Client: The target is a GNAT acetyltransferase domain-containing protein from Micrococcus: MTGSPIAADRDGIRYLSGVIPAADGGRLVGLARVVSDGHTIAYLQDILVDPGHQRRGIASELLRRVFARFGQVRQHVLLTDTEERQRAFYEAHGFRESRDVEGDELRAFVRFQSRDG

The starting minibinder is: MRIVTFEYEGKTVTVKFIGKNTVIVEIGGLTITIKDEDPDSDDEIDKLFEVILSKPVRNDKLLDAPVALLMYGQDLSDDEVKELFERVMNMDRI

The two are predicted to dock like this:
């Protein structure tokens, strides 16, 4: 096996990820997972919150922690489902859909790799 | 190596703790390995994990739950490990 980056394909797909947990009394009640180089882009893969802890500001707090940790990163990006609640949440925290970015409209292109080729 | 096995949504889930820095979760023919690249770090935000998947996943929580198990599951009972896995899998995606 060579030392090529894709040589990890023998064991599947490899990547590095960072996680910010939210806990209440030692019990995990939410988390944010971010993929980033720490410098140019921060991709927010997930914000998860326990259904029993909704409306307690956990998602907002997790997102504030993401902004604080990655405040030096110019580009913060994510994908959501099309639910209006998700749109409203992220727009309330300073995100805009790529077409609505003030000053310059952007296009986003998404490709999903076929599992079977 | 500590092994915890339980049922989740009709599938057998196997969680393997290897030392303090590696968790392997097996569910439905998928194997997910999470390795803590700096186990001595206390910085939760900067904690890097190597993630190894046996095949691509569609449900991102199948990565979130094993990471939570690595971070919080080491000292939990078998029932609490199952509960932690189920809790993350049932969290709402915001």
């Amino acid at each position: 096996m060579t030392g090529s980056p894709i040589a990890a394909d023998r064991d599947g797909i490899r990547y590095l990820s960072g996680v910010i947990p939210a806990a209440d009394g030692g019990r995990l009640v939410g988390l944010a997972r971010v993929v980033s180089d720490g410098h140019t882009i921060a991709y927010l893969q997930d914000i998860l919150v326990d259904p029993g802890h909704q409306r307690r500001g956990i998602a907002s707090e997790l997102l504030r922690r993401v902004f604080a940790r990655f405040g030096q990163v110019r580009q913060h990006v994510l994908l959501t489902d099309t639910e209006e609640r998700q749109r409203a949440f992220y727009e309330a925290h300073g995100f805009r859909e790529s077409r609505d970015v003030e000053g310059d409209e952007l296009r986003a292109f998404v490709r999903f790799q076929s599992r079977d080729g | 190596m500590r092994i915890v096995t339980f049922e989740y949504e009709g599938k057998t889930v196997t969680v393997k703790f290897i030392g303090k820095n590696t968790v392997i979760v097996e569910i439905g023919g998928l194997t997910i390995t999470i390795k803590d690249e700096d186990p001595d770090s206390d910085d939760e935000i900067d904690k890097l994990f190597e993630v190894i998947l046996s095949k691509p996943v569609r449900n991102d929580k199948l990565l979130d739950a094993p990471v939570a198990l690595l971070m919080y599951g080491q000292d939990l009972s078998d029932d609490e490990v199952k509960e932690l896995f189920e809790r993350v899998m049932n969290m709402d995606r915001i």

Consultant: All structures and binding effects here come from computation, not measurement.

Client: The first variant combines L48F and L84M. Binder L48 only grazes target S17, as binder L84 does target L28. What happens?

Consultant: It ranks about the same, so the starting design remains the parent. The phenylalanine rests against target G18 and R69, while the methionine finds no lasting partner. The added contact brings no evident benefit.

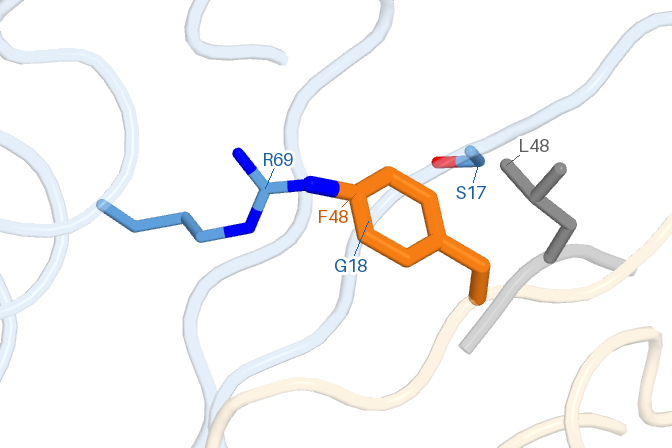
L48F beside target S17, G18 and R69, with the old side chain gray, the new one orange and target residues blue. Throughout, dashed lines are the polar contacts of just the one model drawn; the text counts only contacts that most of the models share.

Client: What about L63W, in the binder's first helix, where leucine lies against target R33?

Consultant: It is predicted to be tolerated, without gain. Tryptophan meets the same arginine, so its extra bulk apparently adds little.

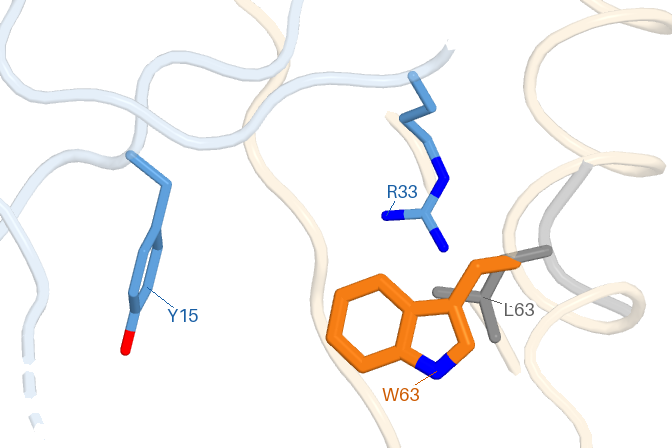
L63W with target Y15 and R33.

Client: And I52K with D92P? Binder I52, on a strand, touches target R14. Binder D92, in the tail, pairs backbones with target V49, touches P51 and hydrogen-bonds to Q54.

Consultant: The ranking holds level. Lysine contacts target D11 instead, and proline keeps target V49 and P51 but loses Q54, suggesting that bond is dispensable.

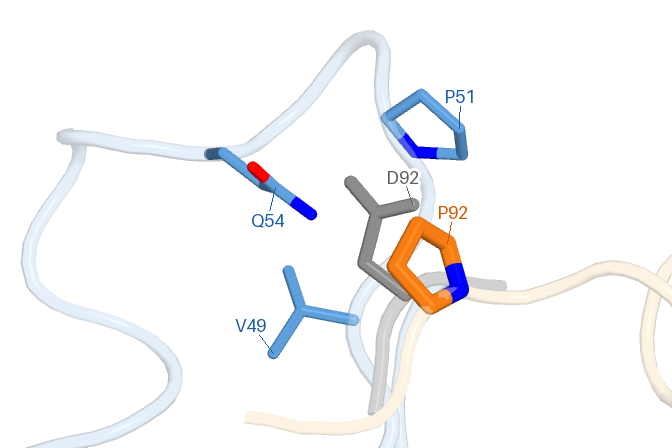
D92P with target V49, P51 and Q54.

Client: How about the helical changes D64L and E83V? Binder D64 sits against target L31, L48 and the like-charged D46, and forms a salt bridge with R33. Binder E83 bridges to target R27.

Consultant: Together they rank alongside the parent. Both bridges go, but leucine adds target V19, and binder D60 takes over the pairing with target R33. Gains and losses may cancel.

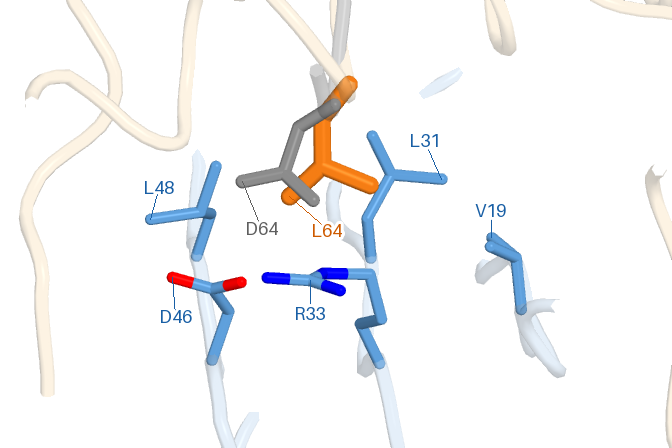
D64L among target V19, L31, R33, D46 and L48.

Client: What does I94W do? The binder's terminal isoleucine nestles among target I47, V49, A59 and F89, with its backbone bonded to I47 and Y90.

Consultant: The prediction is that it is tolerated. Tryptophan keeps those contacts and adds target Q54 and R85, so the site seems to accept a larger group without rewarding it.

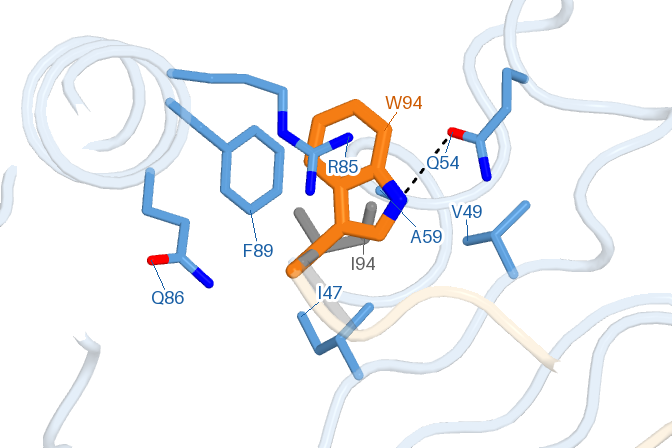
I94W among target I47, V49, Q54, A59, R85 and F89.

Client: Next door is R93K. The arginine forms a salt bridge with target D46, touches L48, and hydrogen-bonds to Q86 and the backbones of Q45 and L79. How does lysine fare?

Consultant: It ranks much the same. Only the bond to target L79 disappears, so keeping a long, positive side chain probably suffices.

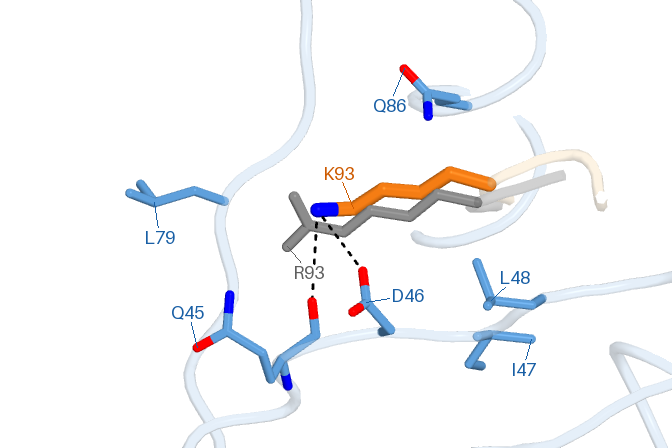
R93K with target Q45, D46, L48, L79 and Q86.

Client: What of I45D, in a binder loop where isoleucine leans on target I20?

Consultant: This variant ranks far better and becomes the parent. Aspartate forms a salt bridge with target R65, although binder D46 stops packing against target R69 and binder D60 loses its bond to target Q45. Pairing with the helix arginine likely suits this loop more than the hydrophobic contact does.

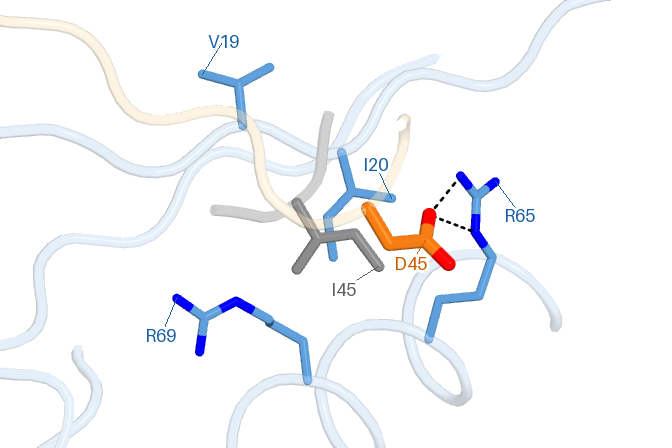
I45D with target V19, I20, R65 and R69.

Client: And R87A, in the second helix? The arginine lies against target R27, despite their like charges, and hydrogen-bonds to the backbone of target L28.

Consultant: That ranks worse. Alanine has no stable contact, and binder E83 loses its bridge to target R27. The arginine's interactions seem to outweigh any repulsion.

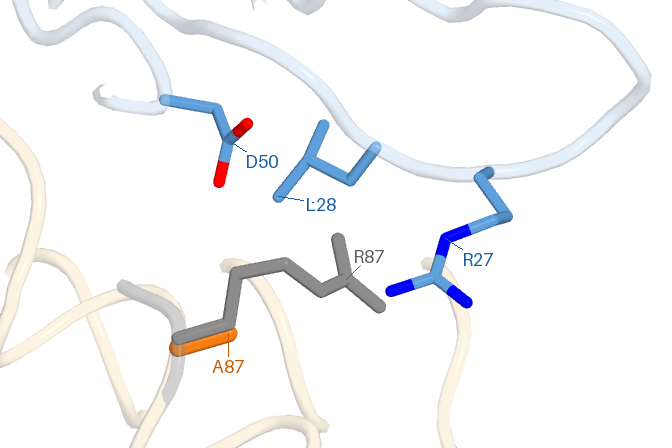
R87A with target R27, L28 and D50.

Client: Binder Y72, in the first helix, touches target P21, A23 and L28. What follows from Y72F?

Consultant: It is predicted to be damaging. Phenylalanine touches the same residues, so the contacts leave the cost of losing the hydroxyl unexplained.

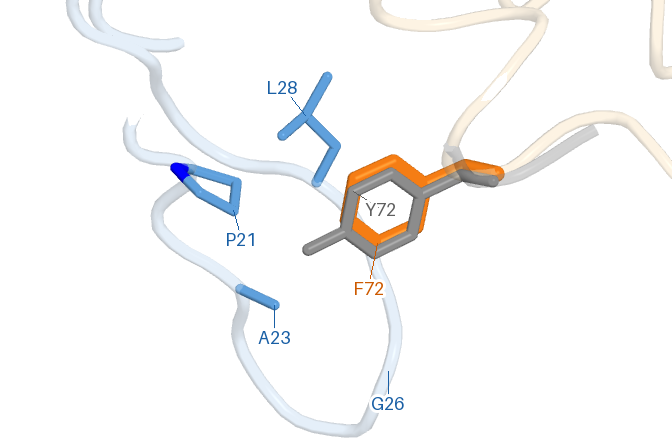
Y72F with target P21, A23, G26 and L28.

Client: Back in the loop, binder D46 has a salt bridge to target R69. How does D46E compare?

Consultant: It ranks level with the parent. Glutamate keeps the bridge and reaches target G18 and I20, but extra length alone appears to offer little.

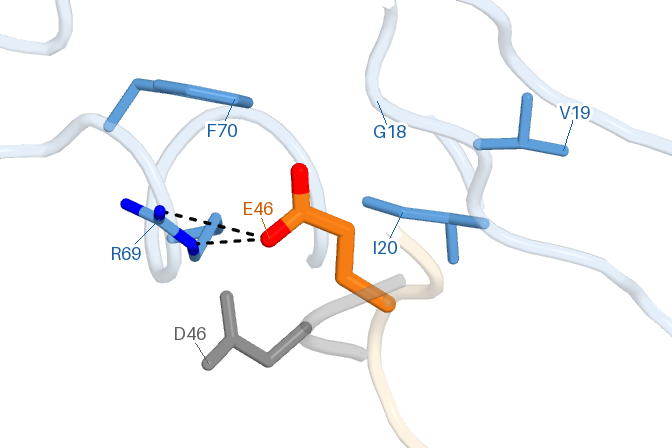
D46E with target G18, V19, I20, R69 and F70.

Client: And K47E, where the binder's strand pairs with the backbone of target V19?

Consultant: The charge reversal is predicted to be tolerated. The backbone bond persists, which probably explains why charge matters little here.

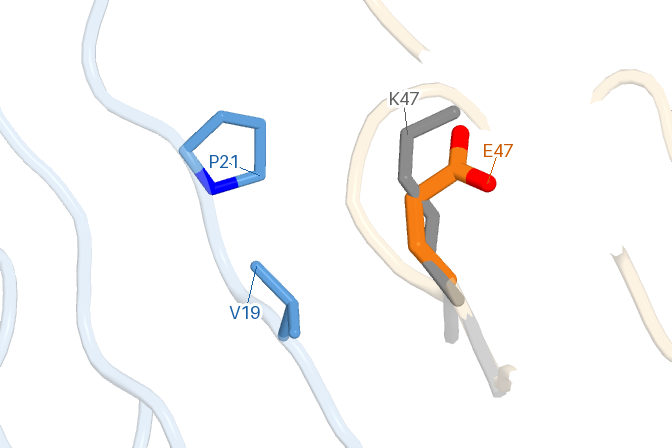
K47E with target V19 and P21.

Client: What if D46Y replaces the binder aspartate that bridges to target R69?

Consultant: The variant ranks better and is the new parent. Tyrosine lies against target G18, I20, R69 and F70, while binder D43 picks up the bridge. Glutamate also reaches most of this patch without benefit, so the advantage may come from the broad ring and its contact with target F70.

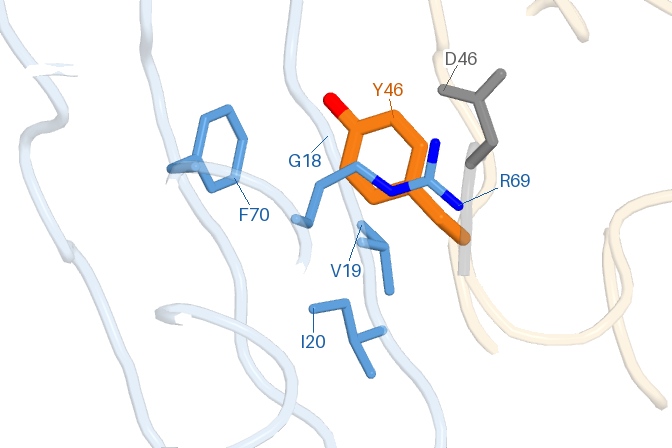
D46Y with target G18, V19, I20, R69 and F70.

Client: Along the strand, binder F49 pairs backbones with target S17 and touches V19. What about F49I?

Consultant: The ranking hardly moves. Isoleucine preserves both interactions and also rests on target S17, so a ring seems unnecessary here.

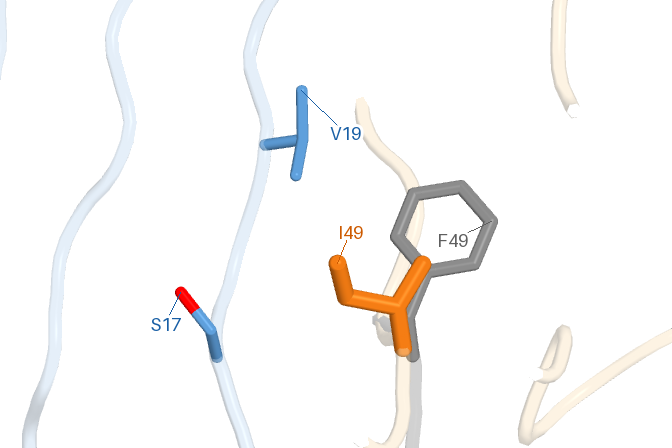
F49I with target S17 and V19.

Client: How does M91R fare? This tail methionine sits among target L28, V29, G30, L48, V49 and D50.

Consultant: It ranks far worse. Arginine contacts target L48, D50 and P51 but leaves the rest, and binder D92 loses its hold, including the backbone bond to target V49. A charge probably fits poorly in this largely nonpolar site and unsettles the neighbouring backbone.

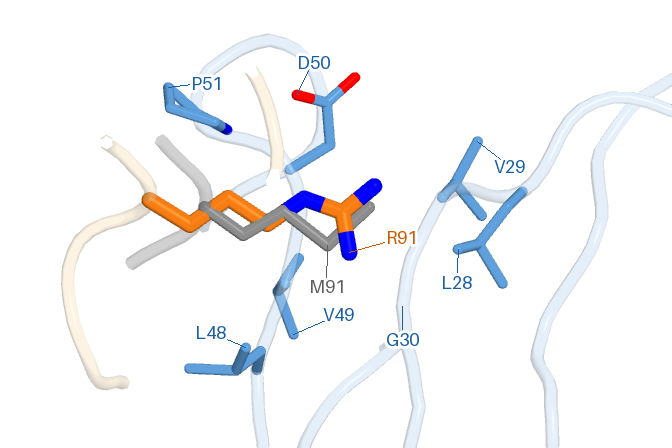
M91R among target L28, V29, G30, L48, V49, D50 and P51.

Client: What about L48D with D92N? Binder L48 touches target L16, and binder D92 engages target V49, P51 and Q54.

Consultant: The pair is predicted to be tolerated. Aspartate only brushes target S17 and G18, and asparagine keeps just the backbone bond to target V49. Neither original side chain appears essential.

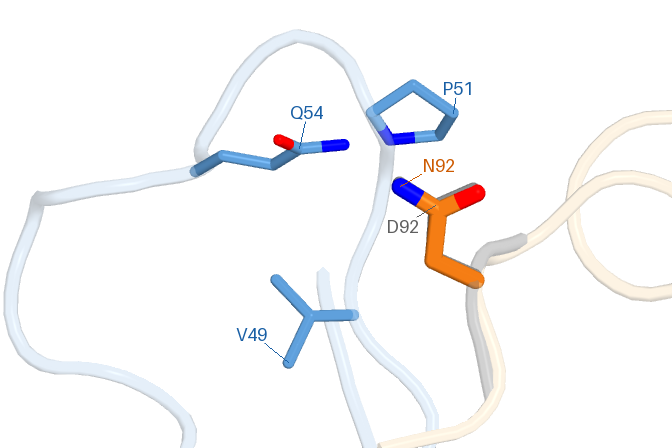
D92N with target V49, P51 and Q54.

Client: And D60S with L63V, in the first helix? Binder D60 bonds through its backbone to target R33, which binder L63 also touches.

Consultant: These changes are predicted to be advantageous, and both join the parent. The contacts with target R33 remain, while serine touches target Q45 and hydrogen-bonds to target D46. Replacing a negative charge near that acid with a hydroxyl may help, but neither change is assessed alone.

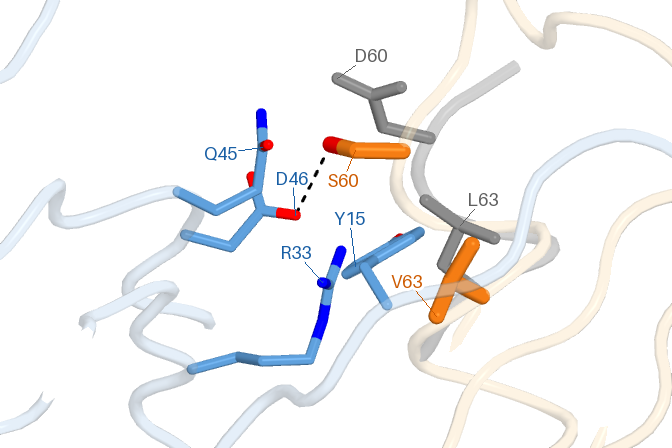
D60S and L63V with target Y15, R33, Q45 and D46.

Client: What does K47Y do, at the binder lysine whose backbone pairs with target V19?

Consultant: It ranks about the same, so the parent stays. Tyrosine keeps the bond and adds contact with target P21. As with glutamate, the backbone seems to be what counts.

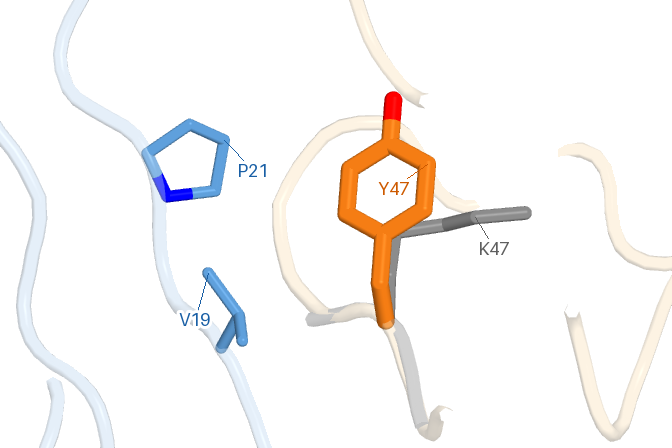
K47Y with target V19 and P21.

Client: Which design ranks best overall?

Consultant: The one carrying I45D, D46Y, D60S and L63V. It ranks far better than the start, and its interface is confidently predicted: MRIVTFEYEGKTVTVKFIGKNTVIVEIGGLTITIKDEDPDSDDEDYKLFEVILSKPVRNSKLVDAPVALLMYGQDLSDDEVKELFERVMNMDRI

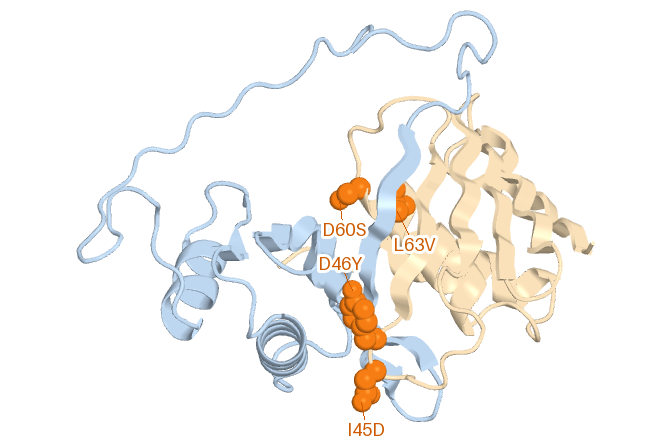
The final complex, with the target pale blue, the binder pale orange and side chains that differ from the start as orange spheres.

Client: So what does this target want from a binder?

Consultant: The predictions favor a strand whose positions 47, 49, 51 and 53 pair backbones with target V19, S17, Y15 and I13, with some freedom in the side chains tried. Just before it, they favor an acid at binder position 45 for target R65, and an aromatic ring at 46 for the patch around target I20 and F70. In the first helix, a small hydrogen-bonding residue at 60, facing target D46, is preferred together with valine at 63.

In the binder's tail, they favor a nonpolar methionine at 91. Either arginine or lysine serves at 93 opposite target D46, and a sizeable hydrophobic residue at 94 fills the site by target I47 and F89. They argue against trimming binder R87 to alanine, removing the hydroxyl of binder Y72 and, above all, putting arginine at binder position 91.